A protein surface that mixes carboxylates with aromatic rings poses a double problem: a binder must cover the nonpolar patches without stripping water from charges it cannot pair. The site considered here, on an archaeal DUF211 domain-containing protein, is of this kind, with aspartate, glutamate and tyrosine side chains set along helices beside a proline-bearing loop. The binder is a nanobody.

Target sequence: MGETTTTVRIRRLVLDVLKPHQPRMDVLAYAVAELAGVNSVNLTRTETDSSTEGIVVTIVGDNLIYKDIENVLRDYGSSIHSVDEVVAGEQIIDSVALPDEEER

Starting nanobody: QVQLQESGGGLVQPGGSLRLSCAASGFPLDYLHMYWVRQAPEKGLEWVSVINVFADRRYYADSVKGRFTVSRDNAKNTLYLQMNSLKPEDAAQYYCAKFRYAGGELELDVRGQGTQVTVSS

Predicted structure:
Amino acid sequence: MGETTTTVRIRRLVLDVLKPHQPRMDVLAYAVAELAGVNSVNLTRTETDSSTEGIVVTIVGDNLIYKDIENVLRDYGSSIHSVDEVVAGEQIIDSVALPDEEER
Amino acid sequence: QVQLQESGGGLVQPGGSLRLSCAASGFPLDYLHMYWVRQAPEKGLEWVSVINVFADRRYYADSVKGRFTVSRDNAKNTLYLQMNSLKPEDAAQYYCAKFRYAGGELELDVRGQGTQVTVSS
């Protein structure tokens, strides 16, 4: 069970988010980008009505923690309507140079 | 990276007032929820107050409610804590702070060196 060379992590999320008109897009983008494990964030407005905006939040990173992202969005007044894309992965490479390593 | 520097501490008599300042550099404060926390000798950190990014919501620990007021001046990139009716139990090192979520928990991210508040007769 000591497989230390492969780690499955969430690397990309695309979220459909309902945002109040405040905060500004840059404020919210900064807040998400400051999370540990986040490398970059994109916010793109898709719809606007009298009280809210629909935005697509695309997050890329080395270790995305959904709960942290949800908490930050909520703290800034936004809510996740749907998760539209998830990419999970790591470099999964069979170790050909380690013949005595076995899966159980 | 946000850098924070607190000032305005000092010695005051019980019932007195002090105004703490927290100067930020490296990031505009108007992007951040900001916190005041304090630490008395041989005690852990105690949160004191939080002001949200919009400055339209302010929260206080029960022990300071009604006596302390948090505010922000985003044009000066500065956070303030007005402390009135000070009591001996308010004596502590005071820090302004930024928190962030990590691993599902809200954790202290950045604080300054702090400023000492001493209350003595």

All structures and binding effects described here come from computation rather than experiment. Residues are numbered sequentially along each chain, not by an antibody scheme. Every mutation is in the nanobody, and each variant is compared with the running best, initially the starting design.

## Variant 1: Phe54→Pro

Phe54, in the binder's CDR2, rests against Gln22 and Pro23 of the target's loop. Phe54→Pro is expected to weaken binding. No reliable pose emerges, so the reason must be inferred: proline removes the aromatic face and restricts the backbone, and either change could spoil the fit.

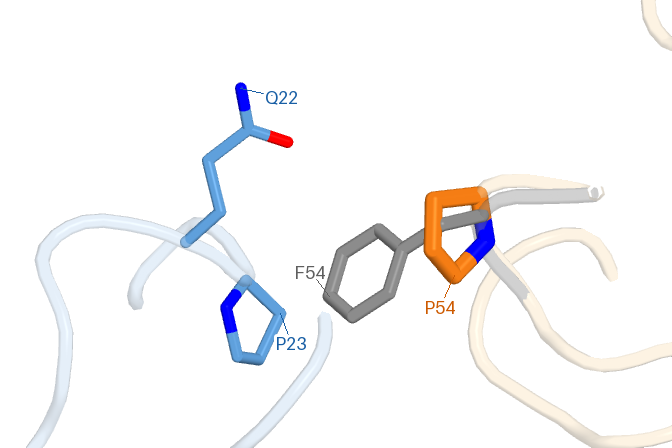
Phe54→Pro laid onto the earlier pose, with the old side chain in gray, the new one in orange and target Gln22 and Pro23 in blue. Each close-up shows one of several predicted models, with close polar atoms joined by dashes; the discussion ignores those that don't recur across predictions.

## Variant 2: Gly104→Arg

In CDR3, the backbone of Gly104 hydrogen-bonds to target Asp68. The Gly104→Arg mutant is classed by prediction as strongly affinity-reducing, and its placement on the target is uncertain. Arginine might seem a natural partner for aspartate, but the existing contact uses the main chain, whose close approach a side chain probably obstructs.

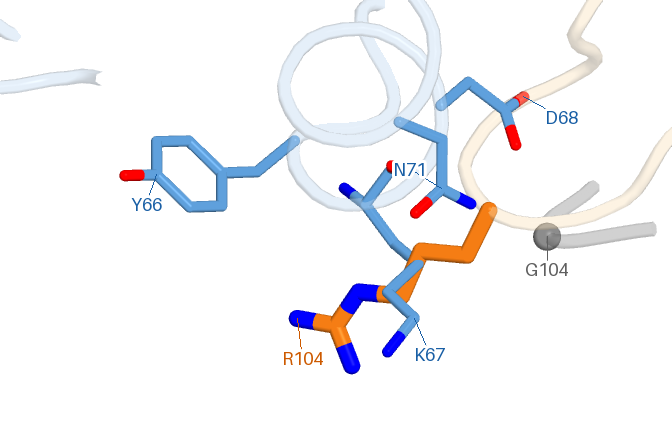
Gly104→Arg laid onto the earlier pose, near target Tyr66, Lys67, Asp68 and Asn71.

## Variant 3: Tyr31→Ile

Tyr31 of CDR1 lies against target Asp26, Val27 and Tyr30, hydrogen-bonding to Asp26 and, through its backbone, to target Tyr76. The Tyr31→Ile mutant is predicted to bind far less avidly than the running best. The complex cannot be modelled with confidence. Isoleucine remains hydrophobic but has neither the flat ring nor the hydroxyl, a combination that seems suited to this partly polar patch.

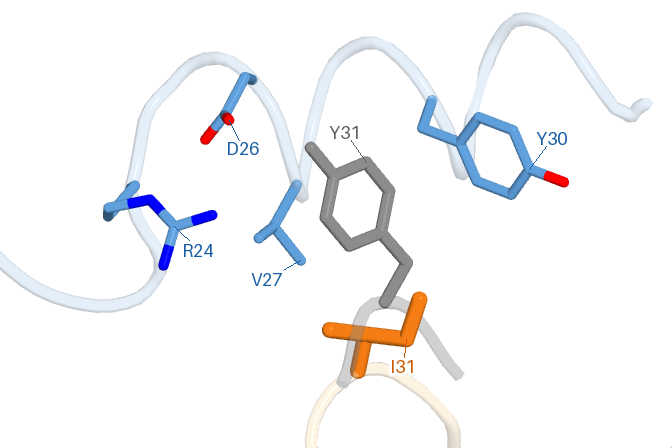
Tyr31→Ile with target Arg24, Asp26, Val27 and Tyr30.

## Variant 4: Gly104→Gln

This mutation puts a neutral amide where the binder's glycine backbone meets target Asp68. Gly104→Gln is expected to weaken binding greatly, and it yields no dependable pose. Since glutamine fares as arginine does, positive charge alone is unlikely to be the trouble.

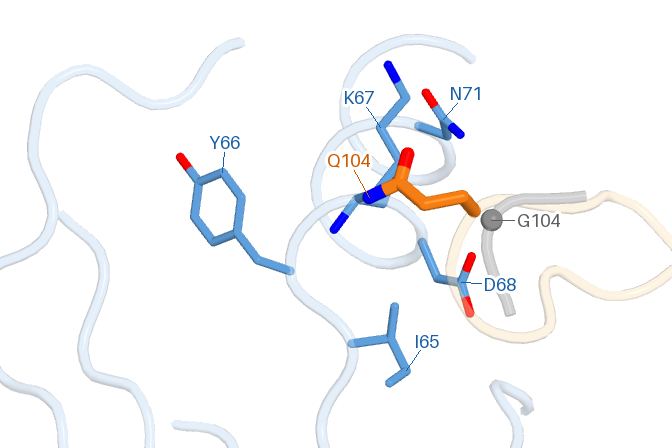
Gly104→Gln superposed on the earlier pose, with target Ile65 through Asp68 and Asn71.

## Variant 5: Tyr101→Arg

Tyr101 of CDR3 lies along a target helix, touching Asp68, Asn71, Val72 and Asp75 and hydrogen-bonding to the last. The prediction classes Tyr101→Arg as strongly affinity-reducing. No convincing bound arrangement is found. Although arginine complements the aspartates in charge, its flexible chain is probably a poor substitute for a rigid ring over the valine.

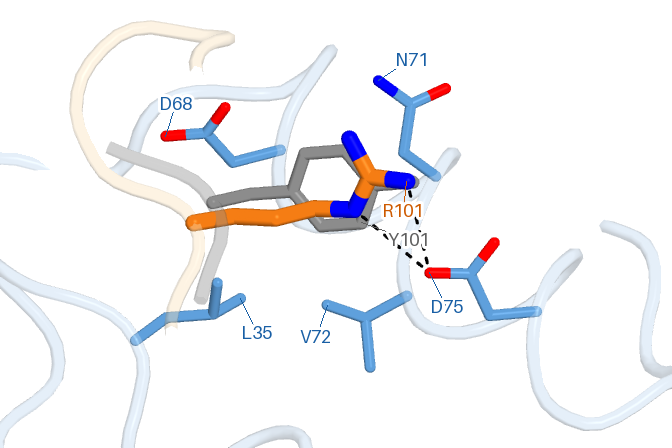
Tyr101→Arg with target Leu35, Asp68, Asn71, Val72 and Asp75.

## Variant 6: Phe27→Trp

Phe27 of CDR1 leans on target Tyr30. The Phe27→Trp mutant should, by computation, bind about as the running best does. The indole meets the same tyrosine and finds no further partner, so its extra area apparently goes unused. Phenylalanine stays.

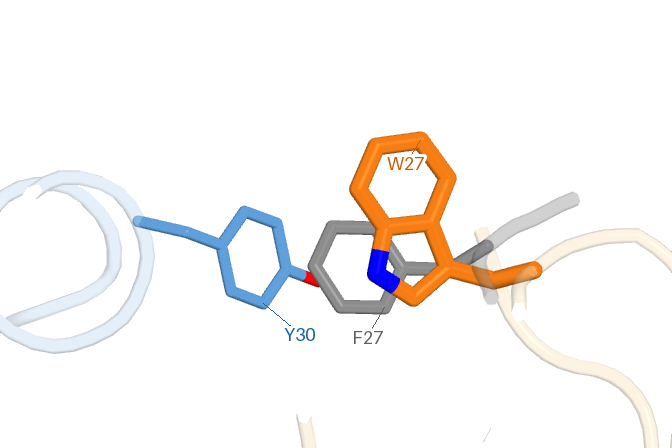
Phe27→Trp beside target Tyr30.

## Variant 7: Asn52→Tyr

Asn52 of CDR2 has no persistent contact with the target. Asn52→Tyr is expected to improve binding, and the variant becomes the running best.

The tyrosine makes no lasting contact either, and the gains appear in CDR1. Binder Leu32 now meets target Tyr30 and Ala31, while the backbone of binder His33 hydrogen-bonds to target Tyr76. The larger side chain may help seat the neighbouring loop, which would make its benefit indirect.

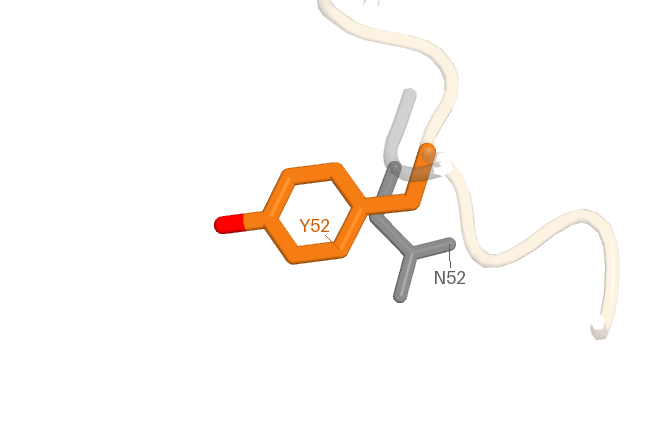
Asn52→Tyr, with no target residue near enough to be drawn.

## Variant 8: Pro28→Ile

Pro28 of CDR1 only grazes target Tyr30. The computed classification of Pro28→Ile is affinity-reducing. Isoleucine finds no steady partner, and although binder Arg100 gains contact with target Ala36, binder Tyr31 loses its packing against target Asp26. Proline's restricted backbone may hold CDR1 in the shape that presents Tyr31.

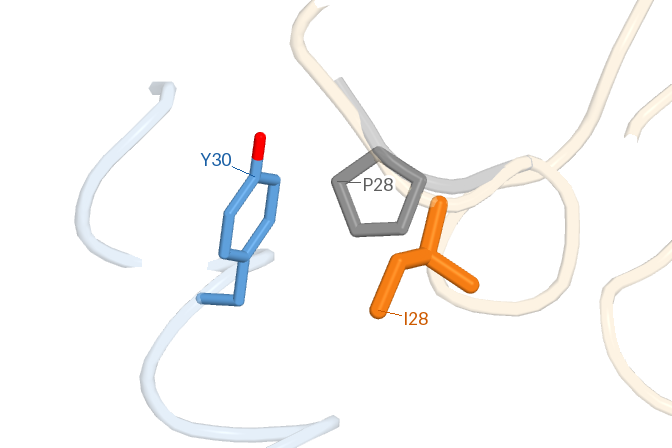
Pro28→Ile near target Tyr30.

## Variant 9: Lys98→Asn

Lys98, at the base of CDR3, forms a salt bridge with target Glu34. The Lys98→Asn mutant is predicted to bind less avidly than the running best. The short, neutral amide no longer engages the target, and new packing between binder Phe54 and target Tyr76 does not compensate. The lost charge may matter doubly, because binder Asp109 also lies near Glu34, and a cation would ease their repulsion.

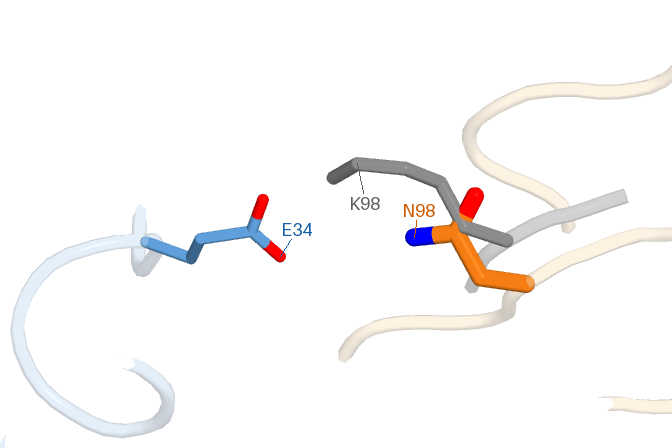
Lys98→Asn with target Glu34.

## Variant 10: Lys98→Arg

The same lysine, paired with target Glu34, is now exchanged for another base. Lys98→Arg is expected to improve binding, and it joins Tyr52 in the running best.

The salt bridge persists, and binder Phe54 gains contact with target Tyr76. That contact also appears with asparagine, so it cannot alone explain the improvement. More plausibly, the longer reach and broad hydrogen-bonding edge of arginine suit the carboxylate better than lysine's amine does.

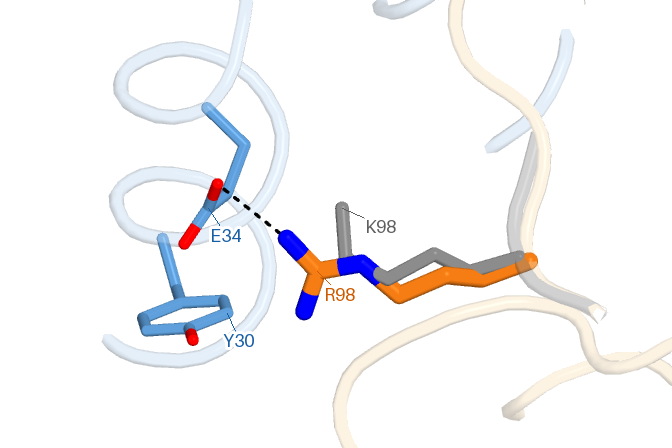
Lys98→Arg with target Tyr30 and Glu34.

## Variant 11: His33→Asn

His33 of CDR1 hydrogen-bonds to the backbone of target Asp75, and both packs against target Tyr76 and bonds to it through its own backbone. His33→Asn is classed by prediction as strongly affinity-enhancing and is carried forward with Tyr52 and Arg98.

Asparagine merely brushes those target residues, but contacts form elsewhere: binder Pro28 with target Tyr30, binder Tyr52 with target Asp75, and binder Phe54 with target Pro20. The imidazole may have acted as a spacer, with the smaller amide letting the surrounding loops settle closer. A residue can make respectable contacts and still limit the interface as a whole.

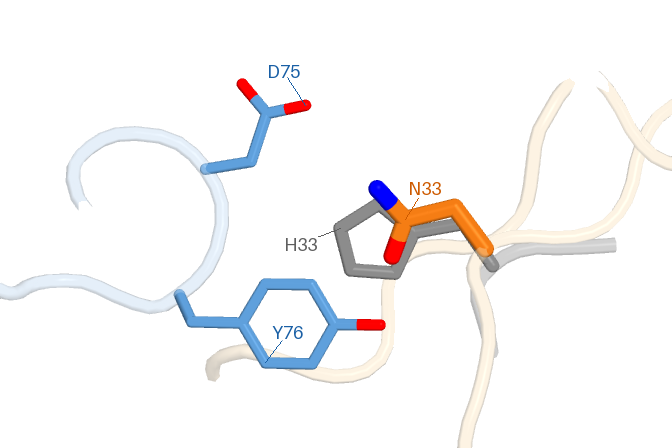
His33→Asn beside target Asp75 and Tyr76.

## Variant 12: Tyr31→Arg

In the running best, binder Tyr31 retains its contacts with target Asp26, Val27, Tyr30 and Tyr76 and also hydrogen-bonds to target Arg24. The Tyr31→Arg mutant is predicted to bind far less avidly, and no trustworthy pose results. Arginine could in principle pair with Asp26, but it would bring like charge toward Arg24. Taken with the isoleucine variant, this suggests that neither hydrophobicity nor polarity alone replaces the phenol.

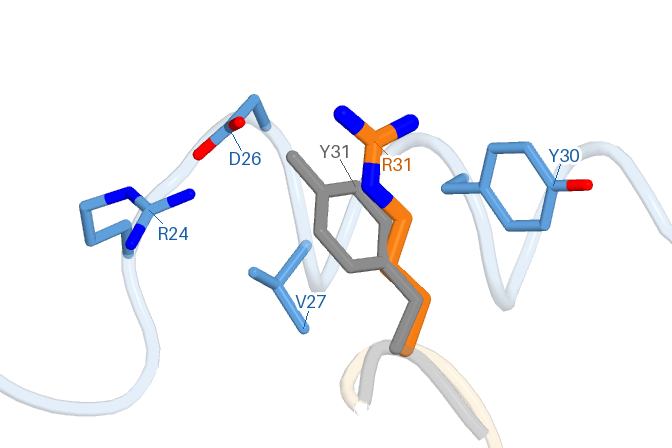
Tyr31→Arg laid onto the earlier pose, with target Arg24, Asp26, Val27 and Tyr30.

## Variant 13: Phe54→Trp

Binder Phe54 now sits against target Pro20, Tyr76 and Gly77. Phe54→Trp is expected to leave binding essentially as is. The indole touches target Pro23, Asp75, Tyr76 and Gly77, and binder Asn33 gains a hydrogen bond to Asp75. These additions may simply offset the loss of Pro20, and the mutation is not kept.

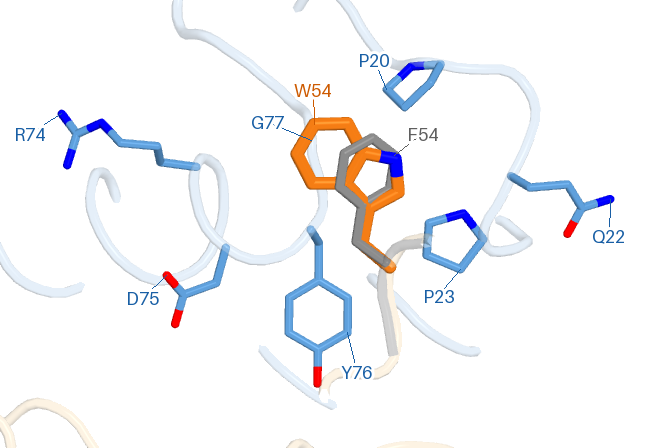
Phe54→Trp among target Pro20, Gln22, Pro23 and Arg74 through Gly77.

## Variant 14: Gly104→Asn

Binder Gly104 still offers its backbone to target Asp68. The computed classification of Gly104→Asn is strongly affinity-reducing, with the binding geometry left unresolved. Asparagine is often the best substitute for glycine in unusual backbone conformations, so this outcome suggests that the loop lacks room for a side chain or needs a flexibility peculiar to glycine.

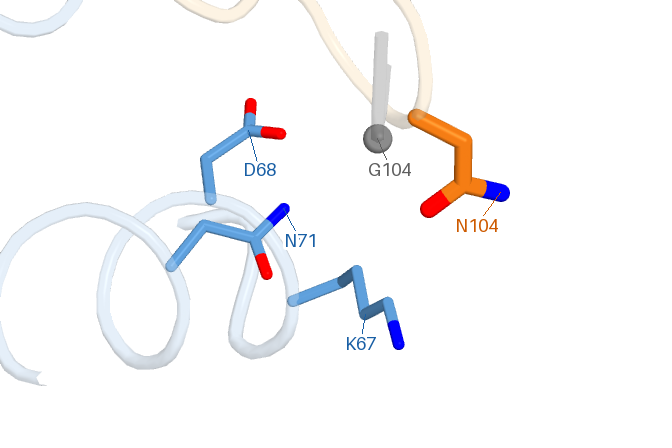
Gly104→Asn superposed on the earlier pose, near target Lys67, Asp68 and Asn71.

## Variant 15: Leu32→Met

Leu32 of CDR1 covers target Tyr30 and Ala31. The Leu32→Met mutant is predicted to bind much as the running best does. Methionine keeps those partners and reaches target Glu34, while binder Pro28 loses its packing against Tyr30. The exchange appears even, and leucine remains.

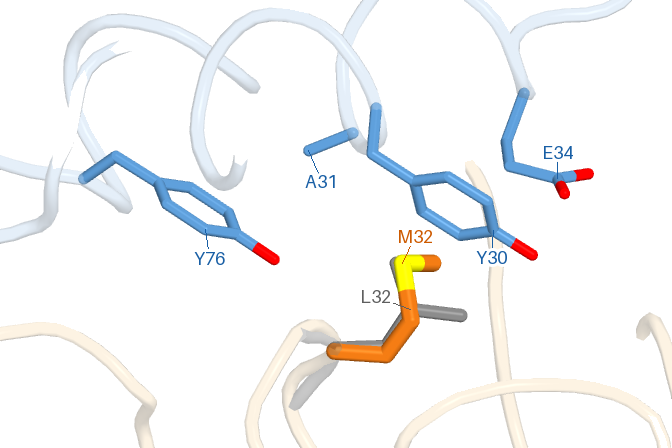
Leu32→Met with target Tyr30, Ala31, Glu34 and Tyr76.

## Variant 16: Glu105→Arg

Glu105 of CDR3 makes only glancing contact with target Asp68. The charge reversal Glu105→Arg is expected to leave binding about unchanged and is not adopted. Arginine's contact with the aspartate is just as marginal. Both side chains probably remain largely in water, which screens attraction and repulsion alike.

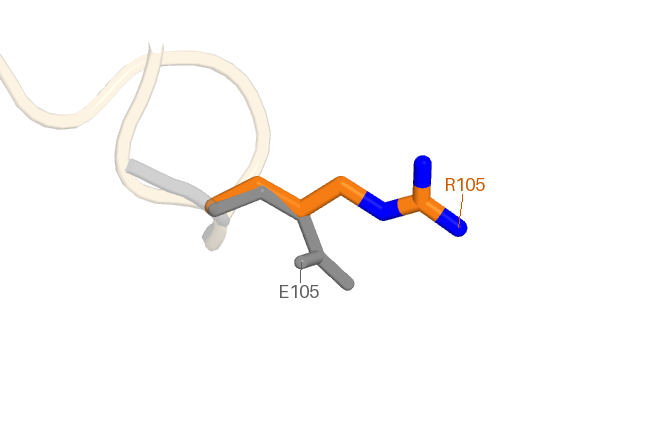
Glu105→Arg, with no target residue close enough to appear.

## Variant 17: Tyr101→Gln

Binder Tyr101 continues to span target Asp68, Asn71, Val72 and Asp75, with its hydrogen bond to Asp75 intact. Tyr101→Gln is classed by prediction as strongly affinity-reducing. Glutamine holds no stable contact, the nanobody shifts on the target, and binder Tyr52 parts from Asp75. As with arginine, the capacity to hydrogen-bond seems insufficient without the ring.

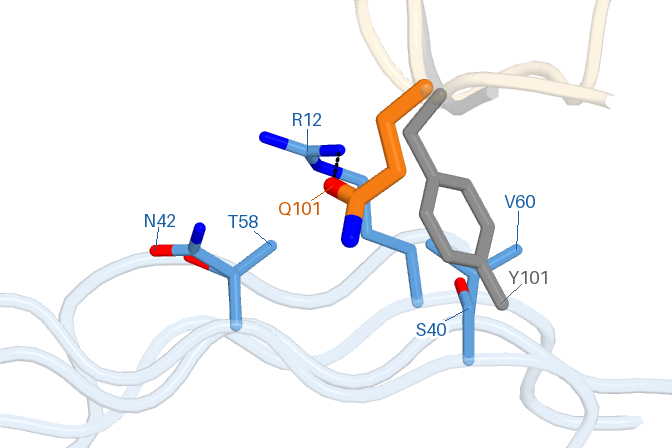
Tyr101→Gln with the old binder laid onto the new pose, near target Arg12, Ser40, Asn42, Thr58 and Val60.

## Variant 18: Phe54→Tyr

This mutation adds a hydroxyl to the binder ring that contacts target Pro20, Tyr76 and Gly77. The Phe54→Tyr mutant should, as modelled, bind about as avidly as the running best. Tyrosine has the same partners, so the ring apparently does the work, and phenylalanine is retained.

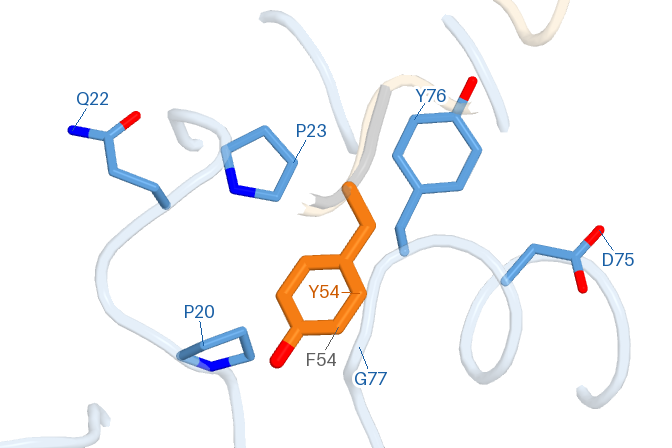
Phe54→Tyr among target Pro20, Gln22, Pro23, Asp75, Tyr76 and Gly77.

## The resulting design

The best design of the series carries Asn52→Tyr, Lys98→Arg and His33→Asn. It is predicted to bind far better than the starting nanobody, and its interface is modelled with confidence.

Final sequence: QVQLQESGGGLVQPGGSLRLSCAASGFPLDYLNMYWVRQAPEKGLEWVSVIYVFADRRYYADSVKGRFTVSRDNAKNTLYLQMNSLKPEDAAQYYCARFRYAGGELELDVRGQGTQVTVSS

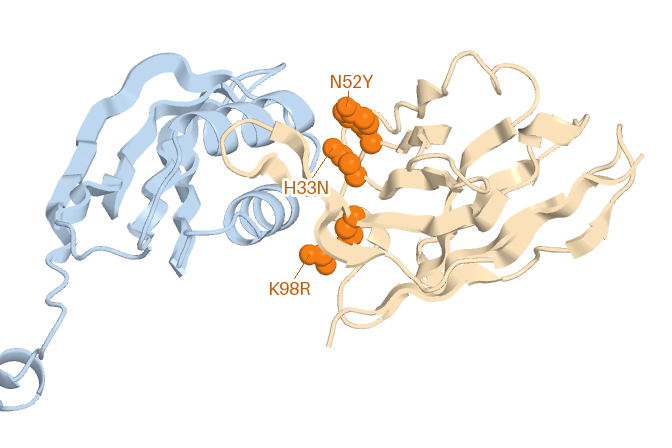
The whole final complex, with the target in pale blue, the binder in pale orange and the side chains that differ from the start as orange spheres.

## What the target asks of a binder

The predictions favor tyrosine at binder positions 31 and 101, where a ring can lie on a helix while the residue hydrogen-bonds to an aspartate, target Asp26 and Asp75 respectively. They favor glycine at position 104, whose backbone joins that of binder Gly103 in engaging target Asp68. Position 98 does best with a cation facing target Glu34, arginine ahead of lysine. Position 54 prefers an aromatic ring near target Tyr76 and Gly77, with phenylalanine, tyrosine and tryptophan about equal.

Around these anchors, the favored binder residues appear to help the loops seat: asparagine over histidine at 33, tyrosine over asparagine at 52, and proline over isoleucine at 28. Leucine and methionine serve alike at 32, while a larger ring at 27 or a reversed charge at 105 brings no predicted gain.

The changes to avoid are removing the rings at 31, 54 or 101, adding a side chain at 104, and neutralizing 98. Acidic as the site is, the predictions do not reward positive charge indiscriminately: arginine helps where it takes over an existing salt bridge, and costs heavily where it displaces an anchoring tyrosine or glycine.